Designing a nanobody against a moth cuticle protein

The target was the chitin-binding R&R domain of larval/pupal rigid cuticle protein 66, from the moth Hyalophora cecropia. The site lay mostly along beta strands, which carried a mix of aromatic, aliphatic and charged side chains.

Target sequence: SDFSSFSYGVADPSTGDFKSQIESRLGDNVQGQYSLLESDGTQRTVDYAAGSEGFNAVVRKDPALIAAAPYIT

Starting binder, a 125-residue nanobody: AVQLQASGGGFVQPGGSLRLSCAASGFTSSIDVMGWFRQAPGKEREFVSAIFIAIQMTYYADSVKGRFTISRDNSKNTVYLQMNSLRAEDTATYYCAAISDESVKLDHIDGYDYWGQGTQVTVSS

In silico complex, binder last:
């Protein structure tokens, strides 16, 4: 009862919609991450946390691996 | 130039409702978070609500939970604040704000890169 988590994802090559989210909660503390593929081929990732230190997030933008990687799992 | 345009303010009786809108334009990258702050005369600007645009995840200050709802339109450039069960203490200038780059404090004014003009909400009997 003190811990919960979830994950979510969309991978739709026909529309280009690639996004995901994972989140966990322990007591009053929440942390999670979501990501999405931007139209310019970069991946935007947001790490977030909520708890005694407030509500925080960090946004990162990285090259997408799918266009450059020889192996796609 | 980046612009945030807030609208929808007005006069309302206690217990009434208003819906605020904030339209964003001029951004060169996706908007990650948009939020609402408010400032009553003589007080510091305080956090009201925020939404993660891409996933529609929402957060609220304790003082407005259950009464206010933040949402966004399909274009992802406009957010709304539905304010129900309004009280006299909700009287303030309401400001919308946005980030599109790194931020670490989403419930503080320091966490937002862009700010709109305010829209006045007055709740009086």
């Amino acid at each position: 009862s003190d811990f919960s988590s979830f994950s979510y994802g969309v991978a739709d090559p026909s529309t280009g919609d690639f996004k995901s989210q994972i989140e966990s909660r322990l007591g009053d503390n929440v942390q999670g991450q979501y990501s999405l593929l931007e139209s310019d081929g970069t991946q935007r990732t947001v790490d977030y946390a909520a708890g005694s230190e407030g509500f925080n997030a960090v946004v990162r933008k990285d090259p997408a691996l799918i266009a450059a990687a020889p192996y796609i799992t | 130039a980046v612009q945030l345009q807030a609208s929808g303010g007005g006069f309302v009786q206690p217990g009434g409702s208003l819906r605020l809108s904030c339209a964003a334009s001029g951004f060169t990258s996706s908007i990650d978070v948009m939020g609402w702050f408010r400032q009553a005369p003589g007080k510091e600007r305080e956090f009201v609500s925020a939404i993660f645009i891409a996933i529609q995840m929402t957060y609220y200050a304790d003082s407005v939970k259950g009464r206010f709802t933040i949402s966004r339109d399909n274009s992802k450039n406009t957010v709304y604040l539905q304010m129900n069960s309004l009280r006299a203490e909700d009287t303030a200038t309401y400001y919308c704000a946005a980030i599109s780059d790194e931020s670490v404090k989403l419930d503080h004014i320091d966490g937002y890169d862009y700010w709109g003009q305010g829209t006045q909400v007055t709740v009086s009997s």

Residues are numbered sequentially along each chain, without an antibody scheme. All structures and outcomes here are model predictions, so experiments might show something different. Each step mutated the best design so far, called the current lead.

Step 1 made D101E and V104G in CDR3, the nanobody's third binding loop. With both in place, the binder was predicted to roughly match the starting design. Neither version could be placed reliably on the target, leaving no contacts to compare, and the starting design remained the current lead.

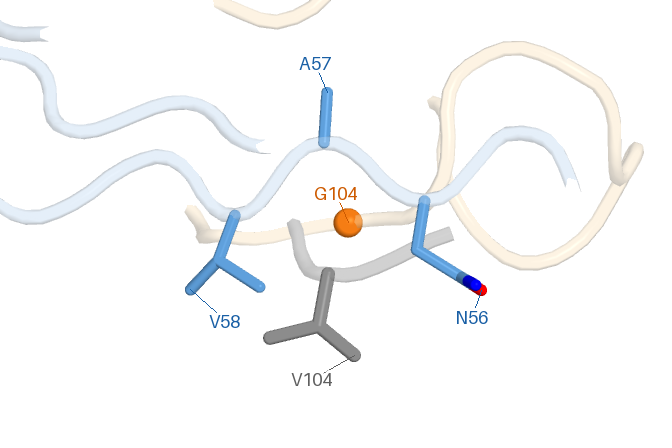
V104G is shown near target Asn56, Ala57 and Val58, with the old side chain in gray, the new residue in orange and the target in blue. Each close-up shows one of several predicted models, with close polar atoms joined by dashes; the discussion ignores those that don't recur across predictions.

Step 2 tried D32G in CDR1. Our model estimated that it diminished binding, and it was dropped. Glycine removed a charge and allowed more backbone freedom, but without a trustworthy complex the cause stayed unclear.

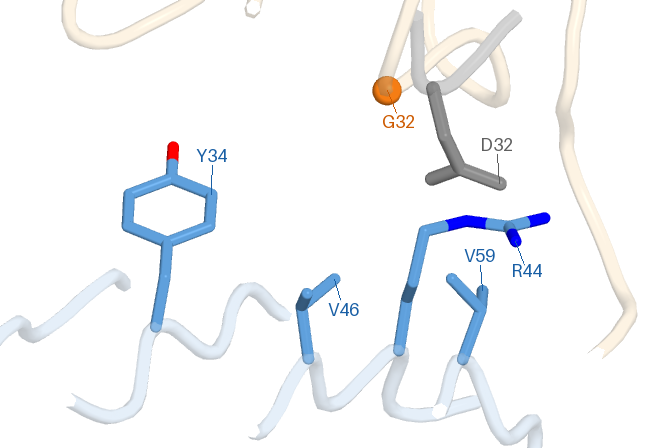
D32G is shown with target Tyr34, Arg44, Val46 and Val59.

Step 3 introduced A54E in CDR2. Benchmarked against the current lead, this variant ranked slightly higher for predicted binding. The binder now had a credible placement, with its Glu54 lying against target Tyr34 and Leu36. Glutamate has two methylene groups beneath its charge, which may have reached a surface too distant for alanine. A54E was kept.

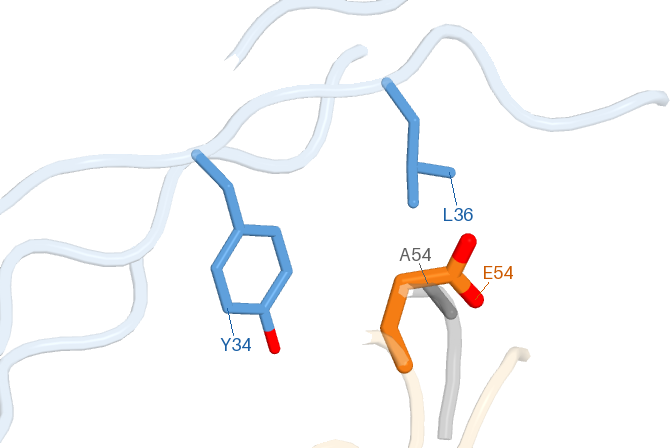
A54E is shown with target Tyr34 and Leu36.

Step 4 made F52E, also in CDR2. In its presence, predicted binding was diminished. The binder's Phe52 had rested among target Tyr34, Val46, Tyr48, Phe55 and Ala57, whereas the mutant had no dependable placement. Burying a carboxylate in such a hydrophobic patch would probably be costly, and Phe52 stayed.

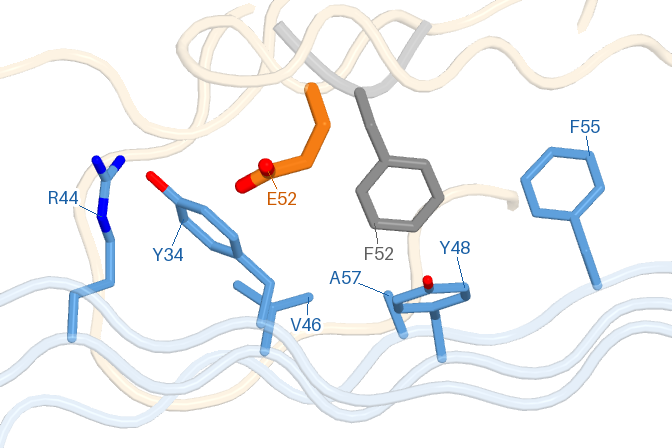
F52E is shown with target Tyr34, Val46, Tyr48 and Phe55.

Step 5 combined S30R in CDR1 with K105H and D107M in CDR3. With these in place, the binder was predicted to underperform the current lead. Its Ser30 had hydrogen-bonded to target Glu38 and Arg44, its Lys105 had grazed target Phe55 and Asn56, and its Asp107 had hydrogen-bonded to the backbone of target Phe55. The mutant's position was uncertain, so lost hydrogen bonds were only a possible explanation. All three were discarded.

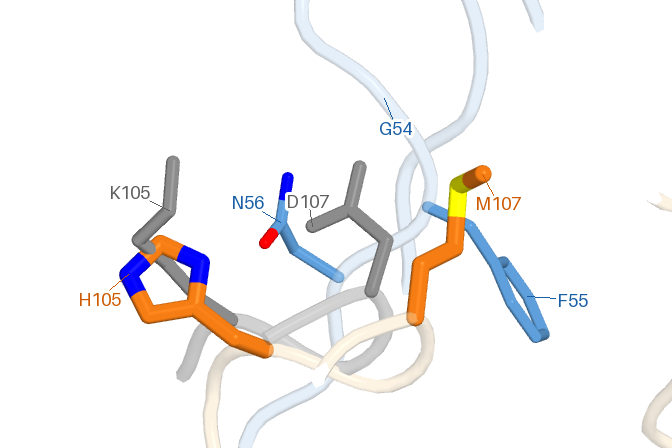
D107M and K105H are shown with target Gly54, Phe55 and Asn56.

Step 6 paired S30I with K105N. Our model estimated that they boosted binding slightly. Binder residue 30 exchanged its hydrogen bonds for packing against target Leu36 and Arg44, while binder Asn105 only brushed target Phe55 and Asn56, as lysine had. Isoleucine plausibly suited the leucine and the arginine's hydrocarbon stem, although neither mutation was tested alone. Both were carried forward.

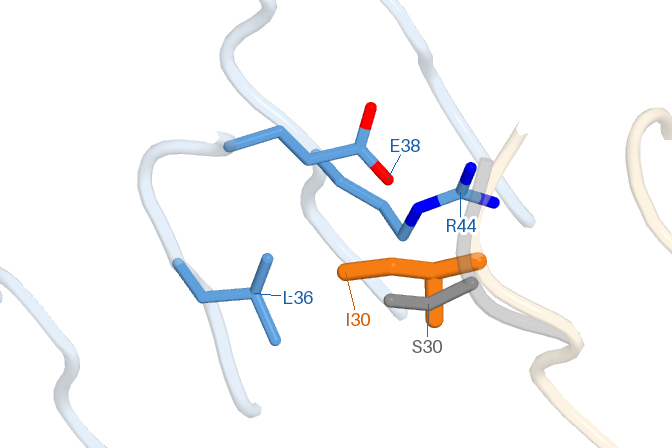
S30I is shown with target Leu36, Glu38 and Arg44.

Step 7 tested E102V in CDR3. Compared with the current lead, the variant ranked lower for predicted binding and was set aside. The binder's Glu102 had made only glancing contact with target Val59, which did not explain why the complex became uncertain with valine.

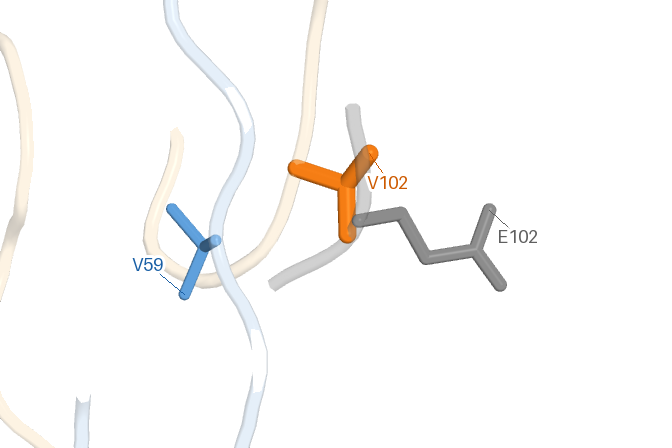
E102V is shown with target Val59.

Step 8 brought together F52L and V104G. In their presence, predicted binding was greatly enhanced. The binder's Leu52 kept target Tyr48 and Phe55 as partners but gave up Tyr34 and Ala57, and its Gly104 preserved a backbone hydrogen bond with target Ala57. Elsewhere, binder Tyr59 reached target Gly54 and binder Ser103 hydrogen-bonded to the backbone of target Val59, while binder Asp32 lost its hydrogen bond to target Tyr34. The smaller residues may have let the loops settle better against the strands. Credit could not be divided between them, and both joined the current lead.

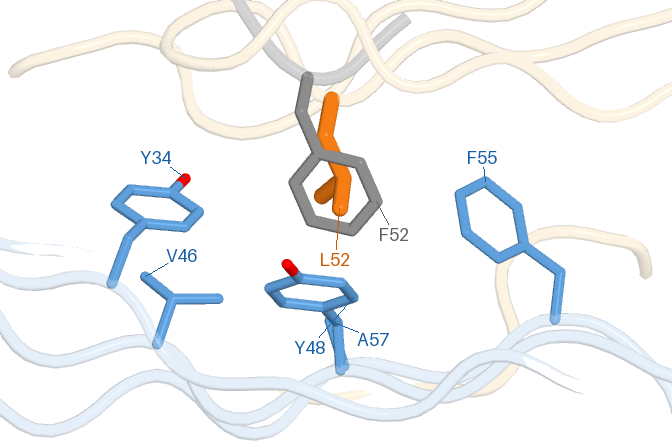
F52L is shown with target Tyr34, Tyr48, Phe55 and Ala57.

Step 9 made I30Q, D32W and L106T. With all three in place, the binder was predicted to fall behind the current lead. Its Gln30 had no lasting contact, and its Trp32 spread over target Leu36, Arg44, Val46 and Val59 without aspartate's salt bridge to Arg44. Binder Leu106 had lain along target Phe55, Asn56 and Ala57, whereas Thr106 hydrogen-bonded to target Arg44 and Lys61. The whole binder had shifted, pulling its Ile55 and Met57 off target Tyr48. The new contacts apparently did not repay those losses, and the mutations were dropped.

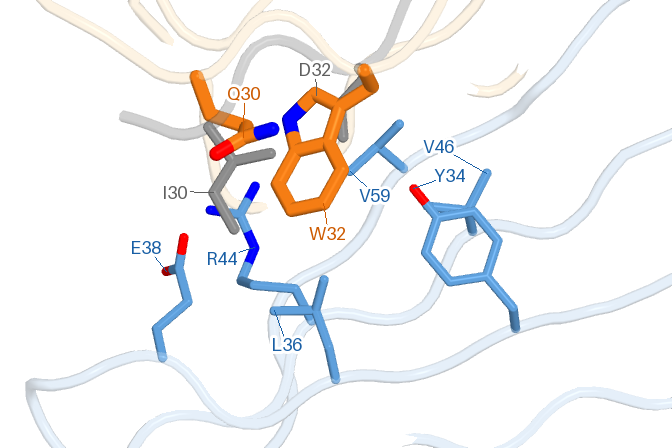
D32W and I30Q are shown with target Leu36, Glu38, Arg44, Val46 and Val59.

Step 10 combined M57V in CDR2 with S103L in CDR3. Our model estimated that they weakened binding, so neither was kept. The binder's Val57 still met target Tyr48 and Phe55 but lacked methionine's reach to Val30. Its Leu103 lay against target Ala57 and Val59 but had no hydroxyl to bond with the Val59 backbone. Either loss could have mattered, as could reduced packing by CDR1.

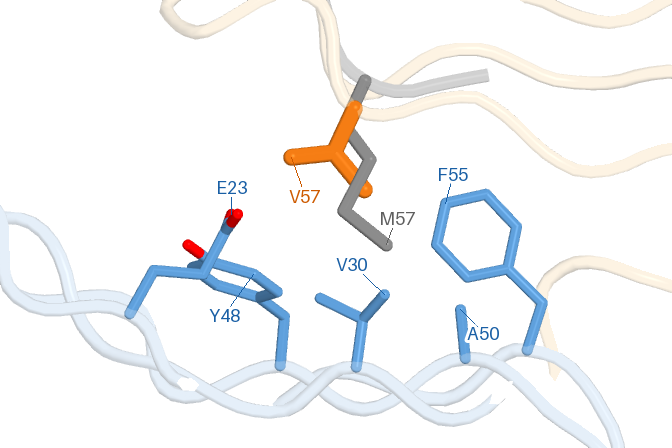
M57V is shown with target Val30, Tyr48 and Phe55.

Step 11 tried I30S and I109E. Measured against the current lead in the model, the variant ranked slightly lower for binding and was not retained. Binder residue 30 traded packing against target Leu36, Glu38 and Arg44 for a hydrogen bond to Glu38, while binder residue 109 had no persistent contact in either form. This fitted a mild preference for isoleucine at position 30, without proving it.

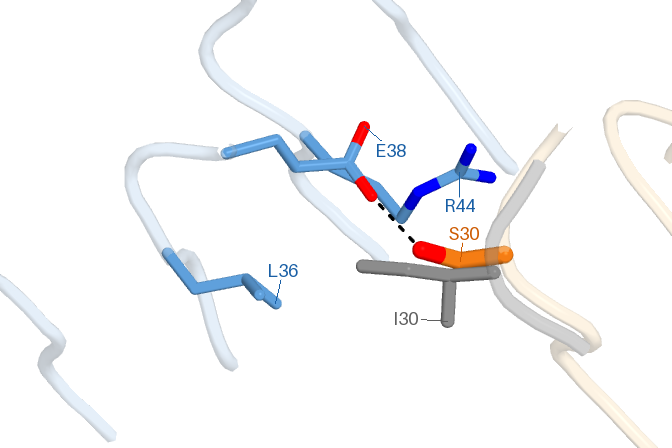
I30S is shown with target Leu36, Glu38 and Arg44.

Step 12 introduced I53P, S103A and D107T. In their presence, predicted binding was essentially unaffected. Binder residue 53 stayed out of regular contact. The binder's Ala103 met target Ala57 in place of serine's hydrogen bond to Val59, and its Thr107 only skimmed target Phe55. Neither the serine nor the aspartate looked indispensable, but the current lead stood.

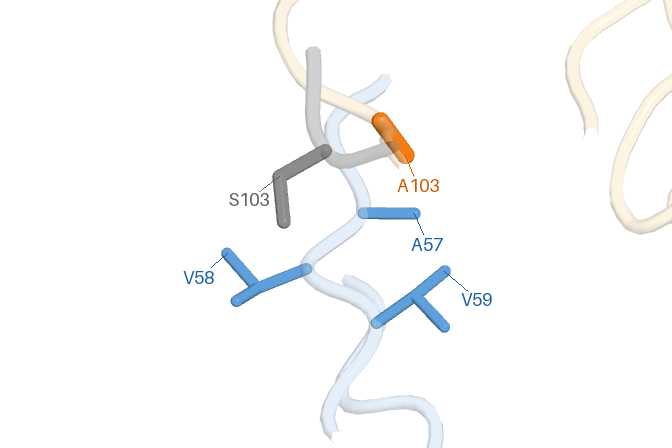
S103A is shown with target Ala57, Val58 and Val59.

Step 13 made V33A and S103E. With this pair in place, the binder was expected to do about as well as the current lead, which stayed unchanged. Binder residue 33 had no stable contact before or after. The binder's Glu103 remained against target Val58 without the bond to Val59, again suggesting that this bond was dispensable.

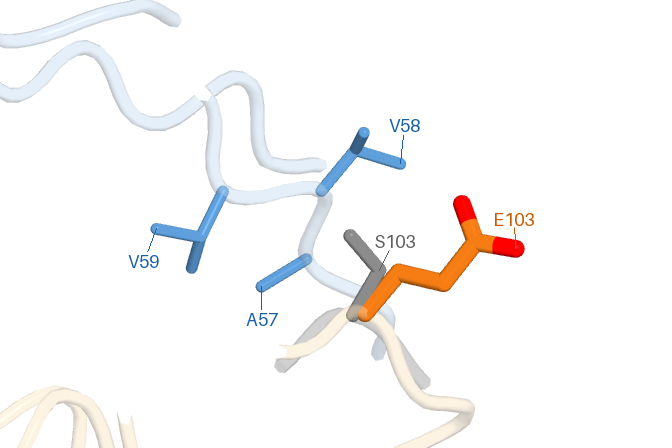
S103E is shown with target Ala57, Val58 and Val59.

Step 14 combined M57F, E102V and S103A. Our model estimated that they boosted binding, and all three were adopted. The binder's Phe57 kept methionine's contacts with target Val30, Tyr48 and Phe55 and added Glu23 and Ala50. Its Val102 lay along target Ala57, Val58 and Val59, pairing backbones with Val59, while its Ala103 made only light contact. Valine favors extended strands, yet E102V alone had lowered predicted binding in step 7. Any benefit from it probably depended on other changes, such as Ala103 or Gly104 beside it.

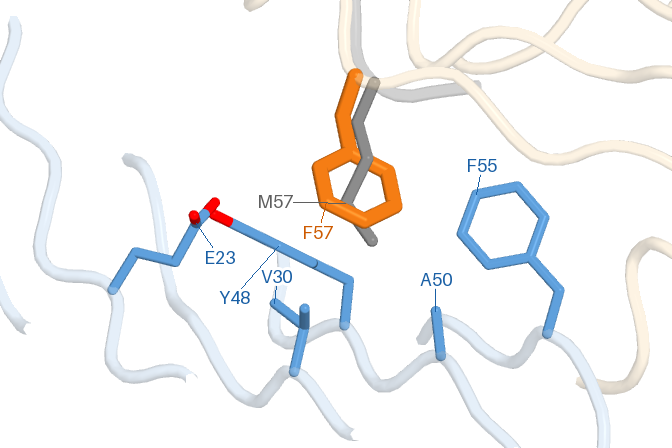
M57F is shown with target Glu23, Val30, Tyr48, Ala50 and Phe55.

Step 15 tested D32S, E54V and V102F. Set against the current lead, the variant ranked far lower for predicted binding and was rejected. The mutations disturbed binder Asp32's salt bridge to target Arg44, binder Glu54's seat on target Tyr34 and Leu36, and binder Val102's fit along the target strand. No reliable complex emerged, so blame could not be assigned to any one of them.

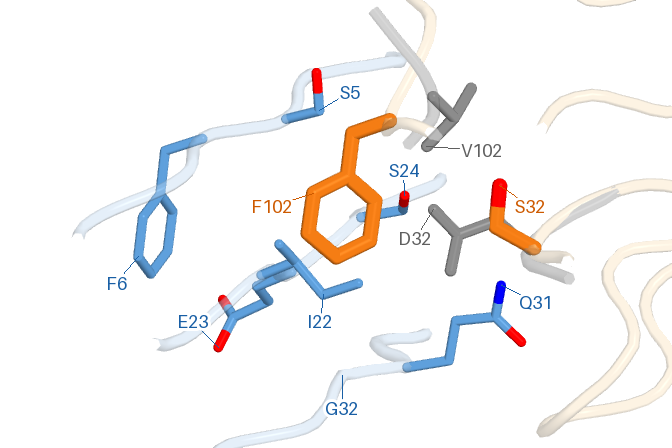
V102F and D32S are shown with the old binder laid onto the new pose, near target Phe6, Ile22, Glu23 and Gln31.

Step 16 made F57L, S100T and D107I. In their presence, computed binding was about the same, and none was carried forward. The binder's Leu57 retained only target Tyr48 and Phe55, and its Ile107 lightly touched that same Phe55. Its Thr100 kept a hydrogen bond to target Arg44 through the binder backbone, which needs no particular side chain. Leucine seemed adequate at position 57 in this combination.

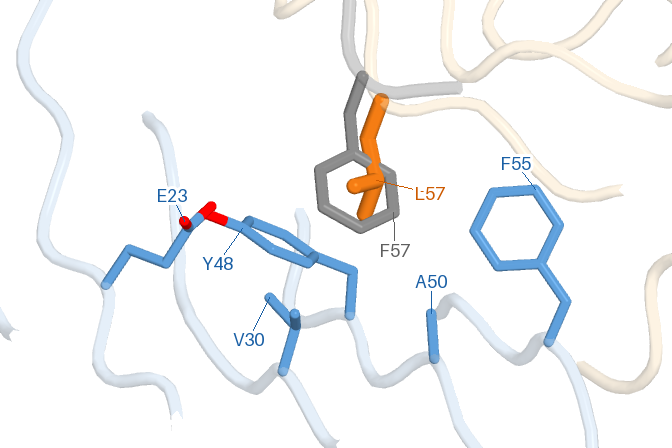
F57L is shown with target Glu23, Val30, Tyr48, Ala50 and Phe55.

Step 17 introduced L52I, F57R and L106M. With these in place, the binder was predicted to fall far short of the current lead, and they were discarded. Its Ile52 still met target Tyr48 and Phe55, and its Met106 kept leucine's contacts. Its Arg57, however, gave up the hydrophobic patch for a salt bridge with target Glu23, close to the like charge of target Arg25. Lost packing and repulsion were plausible causes, though F57R was not isolated.

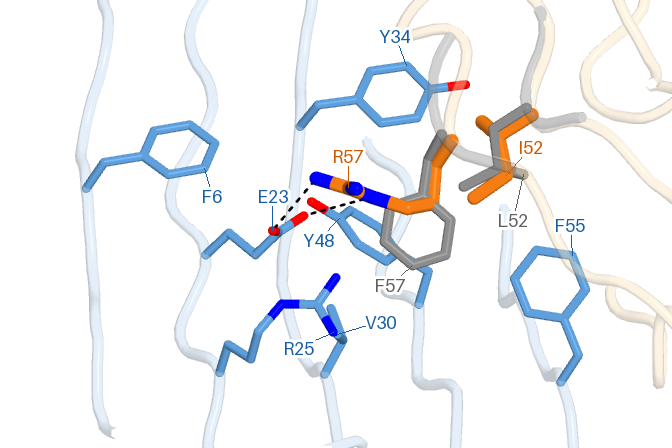
F57R and L52I are shown with target Glu23, Arg25, Tyr34, Tyr48 and Phe55.

The best design overall came from step 14 and ranked far above the start for predicted binding, with a confidently modelled interface. It carried S30I, F52L, A54E, M57F, E102V, S103A, V104G and K105N.

Final sequence: AVQLQASGGGFVQPGGSLRLSCAASGFTSIIDVMGWFRQAPGKEREFVSAILIEIQFTYYADSVKGRFTISRDNSKNTVYLQMNSLRAEDTATYYCAAISDVAGNLDHIDGYDYWGQGTQVTVSS

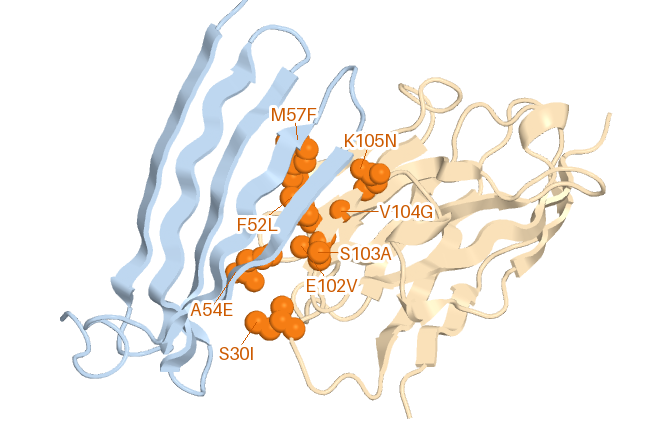
The whole final complex is shown with the target in pale blue, the binder in pale orange and side chains that differ from the start as orange spheres.

The predictions favored a binder whose CDR2 covered the hydrophobic patch around target Tyr48 and Phe55. That meant leucine at binder position 52 and a sizeable nonpolar residue such as phenylalanine at 57, supported by Ile55 and Tyr59. Binder Glu54 extended the coverage to target Tyr34 and Leu36.

They also favored a CDR3 that ran alongside a target strand, with binder Val102, Gly104 and Leu106 pairing backbones with target Val59, Ala57 and Phe55, respectively. At the charged end of the site, binder Asp32 and Asp101 formed salt bridges with target Arg44, the latter also reaching target Lys61, and binder Ile30 added packing nearby. Binder positions 103 and 107 tolerated some variation.

The predictions argued against charged residues at binder positions 52 and 57, against giving up Asp32, and against combinations that put a bulky ring at 102 or a small polar residue at 106. Most of those warnings came from grouped mutations, so the most direct evidence was for keeping the binder's position 52 nonpolar and its position 32 an aspartate.